Designing a minibinder against an ABM domain-containing protein

The target is an ABM domain-containing protein from Chloroflexota, possibly one domain of it: MPIYKTARFQVREDAIEIAKVAIETFVATVKAKEPKTLYYTSWQERDGPSRFLHHFAFEDEVAEQFHRETEWVQEFVSILYPTLVSDGVEFIDYIAVATTQR

The starting design is a minibinder of 72 residues: SEKEEIKEELKGKSPAEKRRVVLKYFFEKIFADRKYVEKKLAEKGFTLKDVFNPDKLTADELYDLYMKAFIN

Structure prediction before any mutation:
């Protein structure tokens, strides 16, 4: 059963550009190396550019565990977390209801 | 060949855009092996903190550092 998650966070204003480059590189790495990560999408809020939403999904729990254990995820966390304002990252799990995606 | 590919990607870009491109290549190496990147930078007298600080290195200096550390 697929696992759907979001991660919501806010970076310091002086860290927006470095966070965006790190995110772009990270997402490209996930695309190249995680065939069982169904998708990984990063959105930056248009009117609050320090705030981000990542929406991603795994094929199953095994795929999710693989993702968590990779060195590129651990390195991304080590780069991103020092850029965050004090609240950290909010993770929420979802159950799919409907989508227009094929 | 990597040197030529990066040079082509930098053509026609502003200093800010060039810095972003070079940082992308740094992150690719960091995600593969952070300790190796830190070692190569230290051999040249730099840290990851220096790489991330636009007040320490211009885009051209960052490019030169990447080439010296990883391409030669």
């Amino acid at each position: 059963m697929p696992i759907y998650k979001t991660a919501r966070f806010q970076v310091r204003e002086d860290a927006i550009e470095i966070a965006k480059v790190a995110i772009e590189t990270f997402v490209a790495t996930v695309k190249a190396k995680e065939p069982k990560t169904l998708y990984y999408t990063s959105w930056q809020e248009r009117d609050g550019p320090s705030r981000f939403l990542h929406h991603f999904a795994f094929e199953d729990e095994v795929a999710e565990q693989f993702h968590r254990e990779t060195e590129w995820v651990q390195e991304f966390v080590s780069i991103l977390y020092p850029t965050l304002v004090s609240d950290g990252v909010e993770f929420i799990d979802y159950i799919a209801v409907a989508t227009t995606q094929r | 060949s990597e040197k030529e590919e990066i040079k082509e990607e930098l053509k026609g870009k502003s200093p800010a855009e060039k810095r972003r491109v070079v940082l992308k290549y740094f992150f690719e190496k960091i995600f593969a092996d952070r300790k190796y990147v830190e070692k190569k930078l230290a051999e040249k007298g730099f840290t990851l903190k220096d790489v991330f600080n636009p007040d320490k290195l211009t885009a051209d200096e960052l490019y030169d550092l990447y080439m010296k550390a990883f391409i030669n």

The site is mostly helical. One stretch of the target offers Ile18, Val21, Ala22, Thr25 and Phe26, bordered by the acidic Glu17 and Glu24, and another offers Trp72, Glu75, Phe76, Ser78 and Ile79. The binder meets it mainly with its second helix. Every structure here is computed, and every effect on binding is a judgment drawn from a predicted interface, with nothing measured. Each candidate is compared with the baseline, the best design so far.

What happens with K24D, where Lys24 in the binder's second helix only grazes target Val21 and Thr25? The candidate is predicted to bind worse, and it finds no reliable position on the target. So light a contact explains little, but charge may matter, since the swap puts an acid near target Glu24. The starting design remains the baseline.

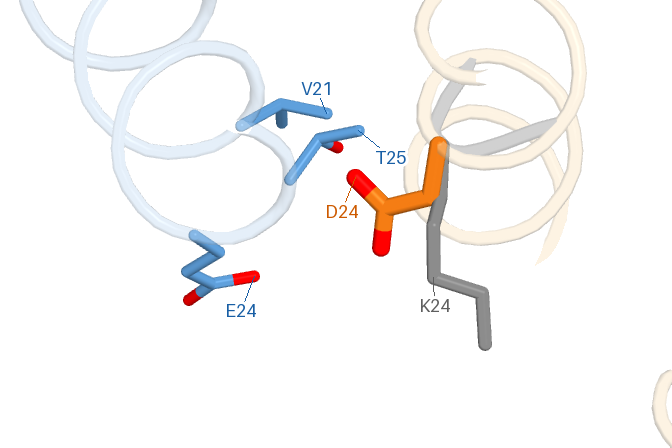
K24D overlaid on the baseline beside target Val21, Glu24 and Thr25, with the old side chain gray, the new one orange and target residues blue. Throughout, dashed lines are the polar contacts of just the one model drawn; the text follows the consensus of the predictions, so the two can differ.

Binder Leu23, next along that helix, rests against target Ile18, so how does L23N fare? It comes out behind in the prediction, with no dependable bound arrangement, and is dropped. Asparagine is close to leucine in size, but its polar amide is probably a poor partner for a hydrocarbon side chain.

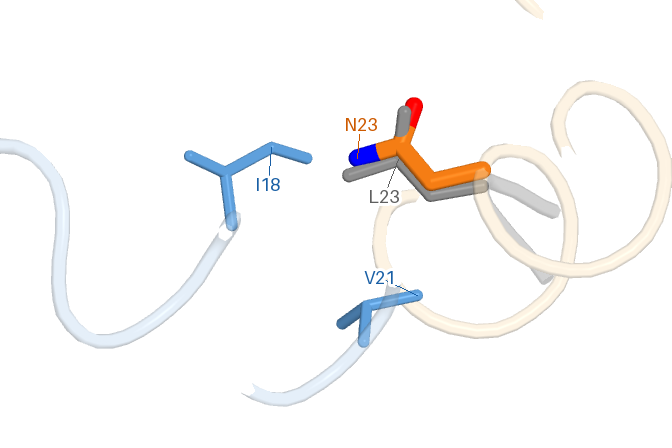
L23N with target Ile18 and Val21.

Now consider L23M/F27S/F31I. Besides Leu23 on target Ile18, this alters binder Phe27, which covers target Ile18, Val21, Ala22, Thr25 and Ile79, and binder Phe31, which covers target Thr25, Phe26, Glu75, Phe76 and Ile79. What follows? Binding is predicted to diminish, and the model cannot place the binder with confidence. Losing both rings likely strips away much of the hydrophobic contact, though no one swap can be blamed. The baseline stands.

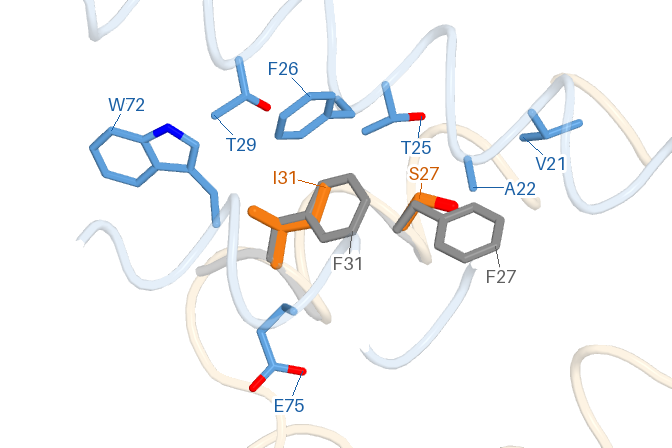
F27S and F31I overlaid on the baseline, with target Val21, Ala22, Thr25, Phe26 and Trp72.

And F27I alone, at that same position among five target residues? This candidate is predicted to bind better and becomes the baseline. Ile27 gives up target Ile18 but keeps Val21, Ala22, Thr25 and Ile79. Perhaps a compact, branched side chain preserves the hydrophobic contact while letting the helix sit more comfortably.

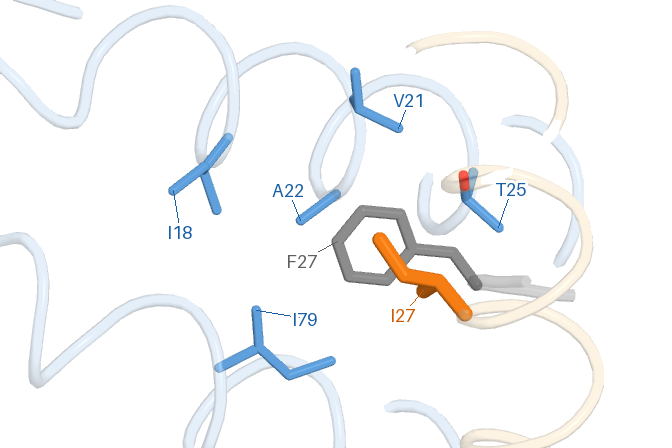
F27I among target Ile18, Val21, Ala22, Thr25 and Ile79.

Binder Glu28 lies against target Thr25, and Phe52, in the binder's fourth helix, now touches target Ile18 and Ile79. What does E28K/F52L do? It falls far behind in the prediction, with no trustworthy docking, and neither swap is kept. The charge reversal, the smaller side chain at 52 or both could be responsible.

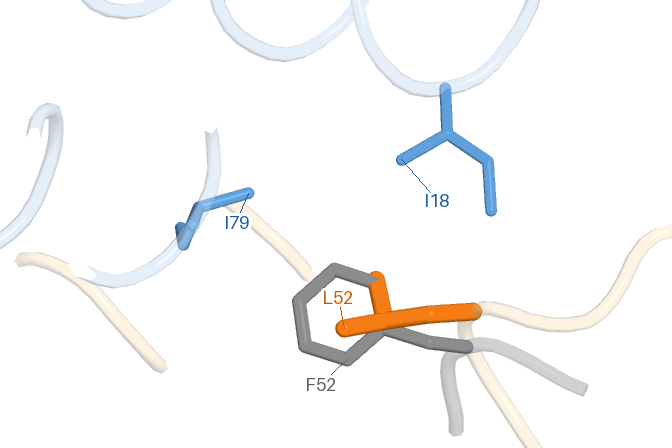
F52L with target Ile18 and Ile79.

How about R20N/L23F/K24Y? In this baseline, binder Arg20 makes a salt bridge to target Glu17 and leans on Val21, binder Leu23 also meets Val21, and binder Lys24 meets target Thr25. The candidate is predicted to bind far worse, its placement is uncertain, and it is set aside. Two positive charges vanish beside an acidic edge while two bulky rings arrive, and either change could unsettle the helix.

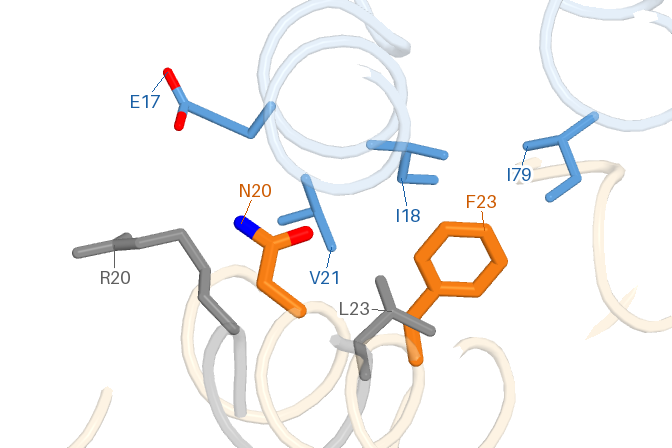
R20N and L23F with target Glu17, Ile18, Val21 and Ile79.

R20M/K24Q/F31Y changes the same arginine and lysine, along with binder Phe31, now seated against target Thr25, Phe26, Trp72, Glu75 and Phe76. Where does that lead? Predicted binding drops sharply, no convincing complex forms, and the baseline stays. Methionine cannot make the salt bridge, and tyrosine brings a hydroxyl into a largely hydrophobic pocket. Both are plausible costs, but they cannot be separated here.

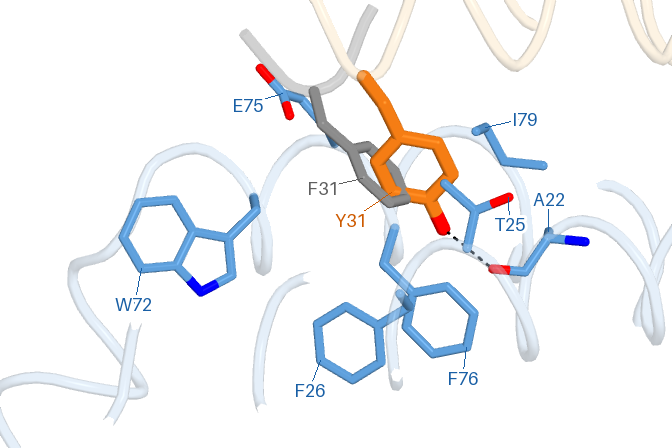
F31Y with target Ala22, Thr25, Phe26, Trp72, Glu75, Phe76 and Ile79.

In the binder's third helix, Arg34 lies along target Glu75, forms a salt bridge with it and hydrogen bonds to target Ser78. What is the effect of R34M? The swap is predicted to diminish binding greatly, leaving no reliable bound position, and is discarded. Methionine offers a long chain without the charged, hydrogen-bonding tip, which suggests that the tip is what counts.

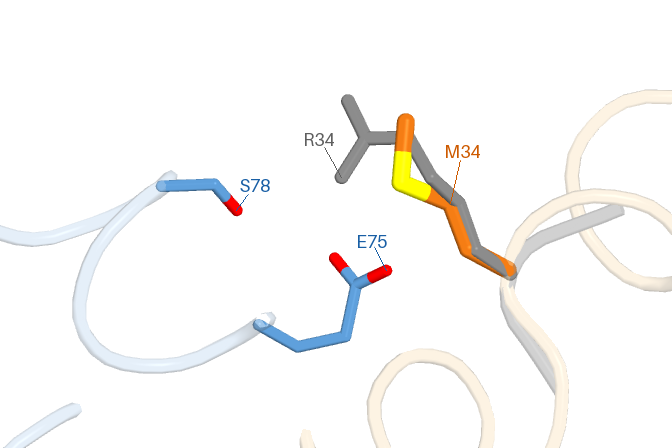
R34M overlaid on the baseline, with target Glu75 and Ser78.

What if leucine replaces both that arginine and the binder lysine touching target Thr25, in K24L/R34L? The candidate comes out far behind in the prediction, again without a settled placement, and is not kept. Losing the Arg34 salt bridge could be enough to account for this, so we learn little about position 24.

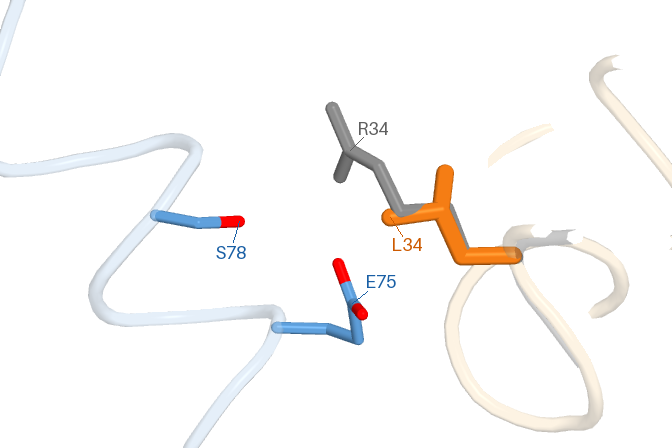
R34L overlaid on the baseline, with target Glu75 and Ser78.

Binder Lys18 has no consistent contact with the target, while binder Phe52 touches target Ile18 and Ile79. How does K18R/F52L turn out? It is predicted to boost binding, and both swaps enter the baseline. Arg18 still makes no lasting contact, and Leu52 only brushes target Ile18. Elsewhere on the binder, Lys24 gains target Val21, Pro54 meets target Asp14, Asp55 comes near that same acid, and Glu28 leaves target Thr25. The binder may have settled a little differently, but these contacts do not clearly explain the gain. Since F52L is tolerated here, E28K becomes the likelier culprit in the earlier pair, although K18R clouds the comparison.

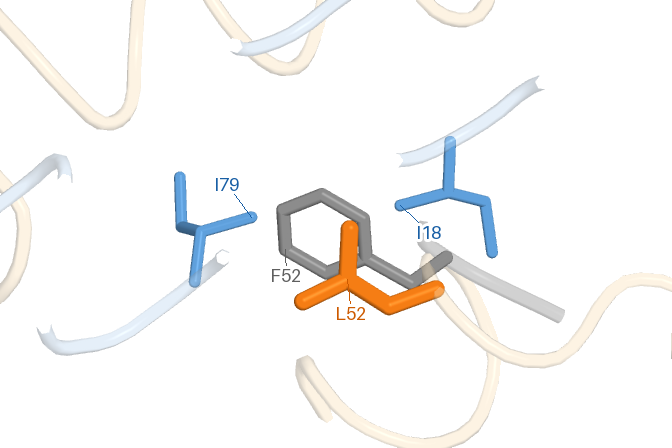
F52L beside target Ile18 and Ile79.

With binder Lys24 now resting on target Val21, what does K24M bring? The candidate is predicted to bind far worse and cannot be placed confidently, so lysine stays. Methionine should suit a valine neighbor, which points to the lost charge as the cause. That fits aspartate, tyrosine, glutamine and leucine at this position too, though Lys24 shows no salt bridge of its own.

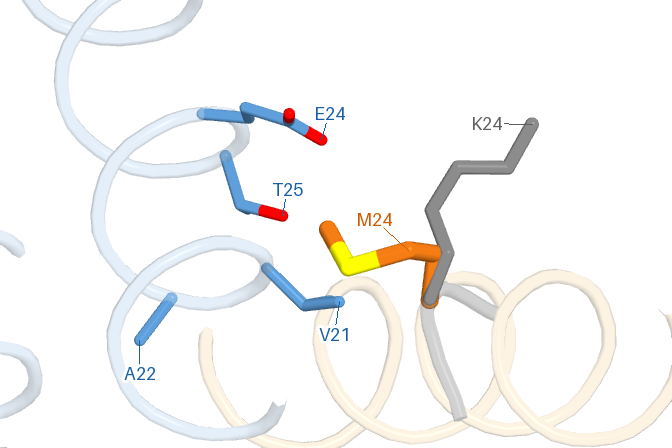
K24M overlaid on the baseline, with target Val21, Ala22, Glu24 and Thr25.

I27V/F31L/R34K keeps each side chain in its chemical family. Binder Ile27 sits on target Val21, Ala22 and Thr25, Phe31 fills the pocket around target Phe26, Trp72 and Phe76, and Arg34 holds target Glu75 and Ser78. What is the result? The prediction puts it far behind, and it is dropped. The binder docks differently, with Val27 on target Ile79 and Pro82, Leu31 on Pro82, and Lys34 barely reaching target Glu17. Shrinking all three together probably loses the shape that fixes the original arrangement.

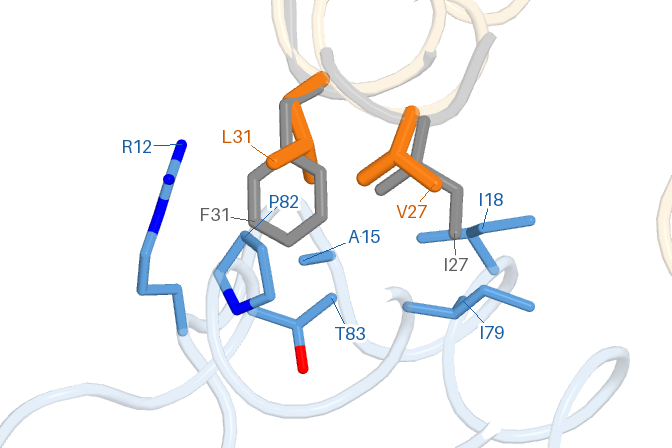
I27V and F31L, with the baseline binder overlaid on the candidate, near target Ile18, Ile79 and Pro82.

Binder Lys29 and loop residue Asp33 make no regular contact with the target, and Asp55, in another binder loop, lies close to target Asp14. What comes of K29R/D33N/D55S? The candidate comes out ahead in the prediction, and all three swaps carry forward. None of the new residues holds a steady contact, and binder Arg20 now lies near the like-charged target Lys20. Relief of the repulsion between the two aspartates is a reasonable explanation, but D55S is not tested alone.

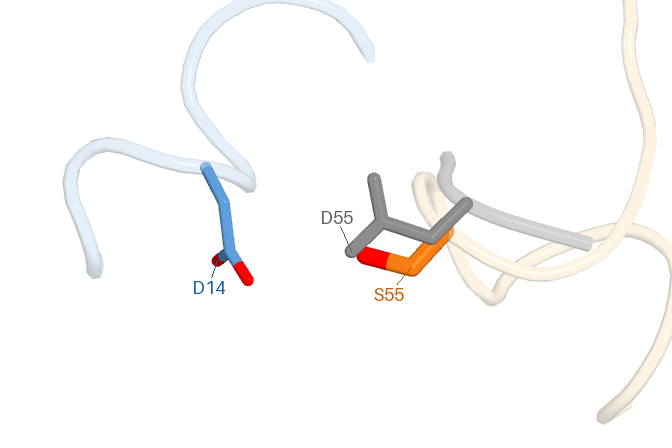
D55S with target Asp14.

Val37, in the binder's third helix, has no steady partner on the target. What should we expect from V37A? It is predicted to bind worse, so valine stays. Ala37 has no steady partner either, and the contacts leave the result unexplained. Valine may help support the binder's own fold.

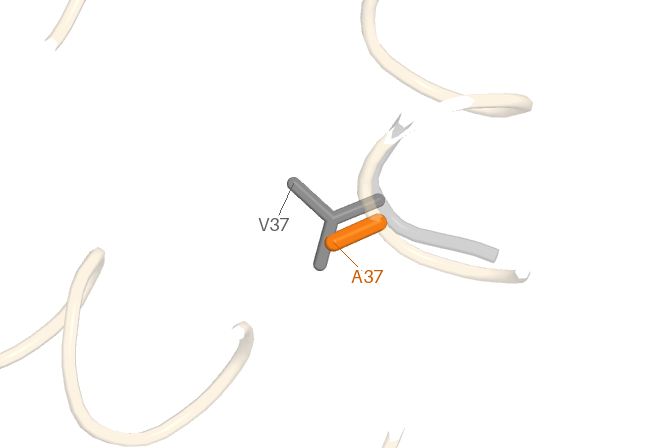
V37A, with no target residue near enough to be drawn.

How does R20V/L23F/I27P perform? At this point binder Arg20 pairs with target Glu24, leans on Val21 and lies near Lys20, binder Leu23 touches target Ile18, and binder Ile27 covers target Val21, Ala22 and Thr25. Binding is predicted to diminish greatly, with no credible docking, and the baseline holds. Proline tends to break a helix, valine cannot form a salt bridge, and phenylalanine may crowd position 23, so there are several possible causes.

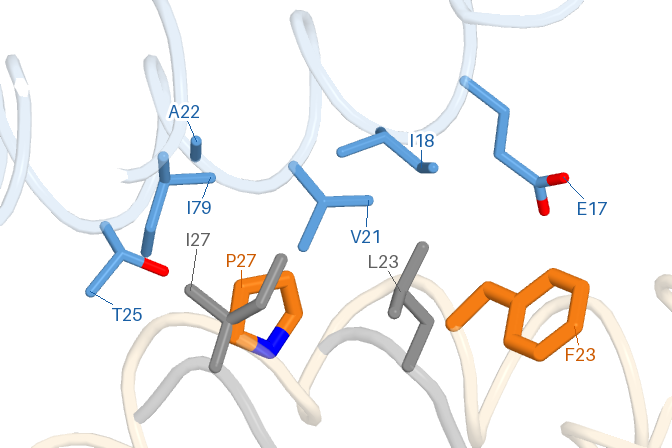
L23F and I27P overlaid on the baseline, with target Ile18, Val21, Ala22, Thr25 and Ile79.

Binder Ile30 rests against target Glu75, while binder Glu43 and Leu62, in the third and fifth helices, make no lasting contact. What does I30L/E43K/L62F give? This candidate is predicted to bind better and becomes the baseline. Leu30 meets target Ile79, and binder Ile27 regains that residue too, while binder Lys24 leaves target Val21 and binder Pro54 leaves target Ile18. Lys43 and Phe62 have no steady target contacts. Fuller hydrophobic cover of Ile79 may explain the gain, though the two other swaps could contribute indirectly.

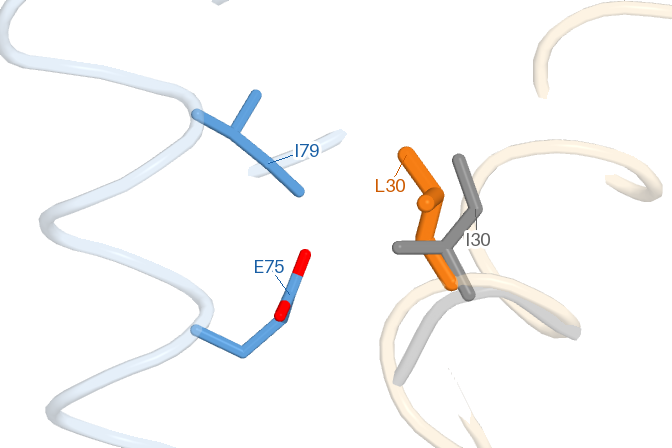
I30L with target Glu75 and Ile79.

That candidate is the best overall, with a confidently modelled interface, and it is predicted to bind far better than the starting design. It carries K18R/F27I/K29R/I30L/D33N/E43K/F52L/D55S/L62F, and its sequence is: SEKEEIKEELKGKSPAERRRVVLKYFIERLFANRKYVEKKLAKKGFTLKDVLNPSKLTADEFYDLYMKAFIN

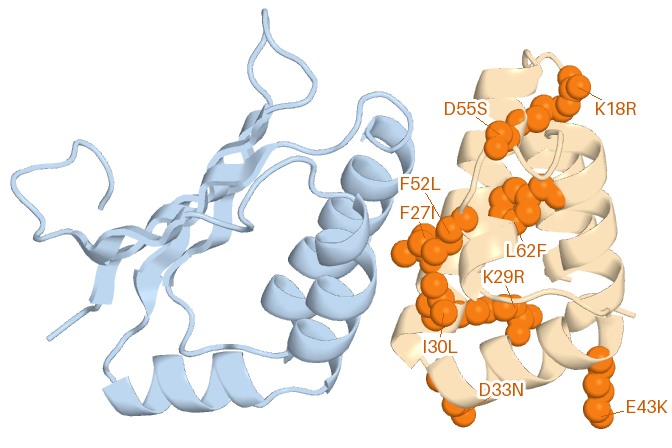
The whole final complex, with the target pale blue, the binder pale orange and side chains that differ from the start as orange spheres.

So what does this target want from a binder? The predictions favor a helix with a hydrophobic face: Leu23 on target Ile18 and Val21, a compact Ile27 across target Val21, Ala22, Thr25 and Ile79, Leu30 on target Ile79, and the ring of Phe31 against target Phe26, Trp72 and Phe76. They favor positive charge at both ends of that face, with binder Arg20 pairing with target Glu17 and Glu24 and binder Arg34 with target Glu75, and they favor keeping the binder's Lys24 and Val37.

The single swaps argue against a polar residue at binder position 23, an acidic or neutral one at 24, and an uncharged one at 34. Less certainly, because the evidence comes from combined swaps, the predictions argue against shrinking the central side chains together, putting proline in the binding helix, or leaving an acid beside target Asp14.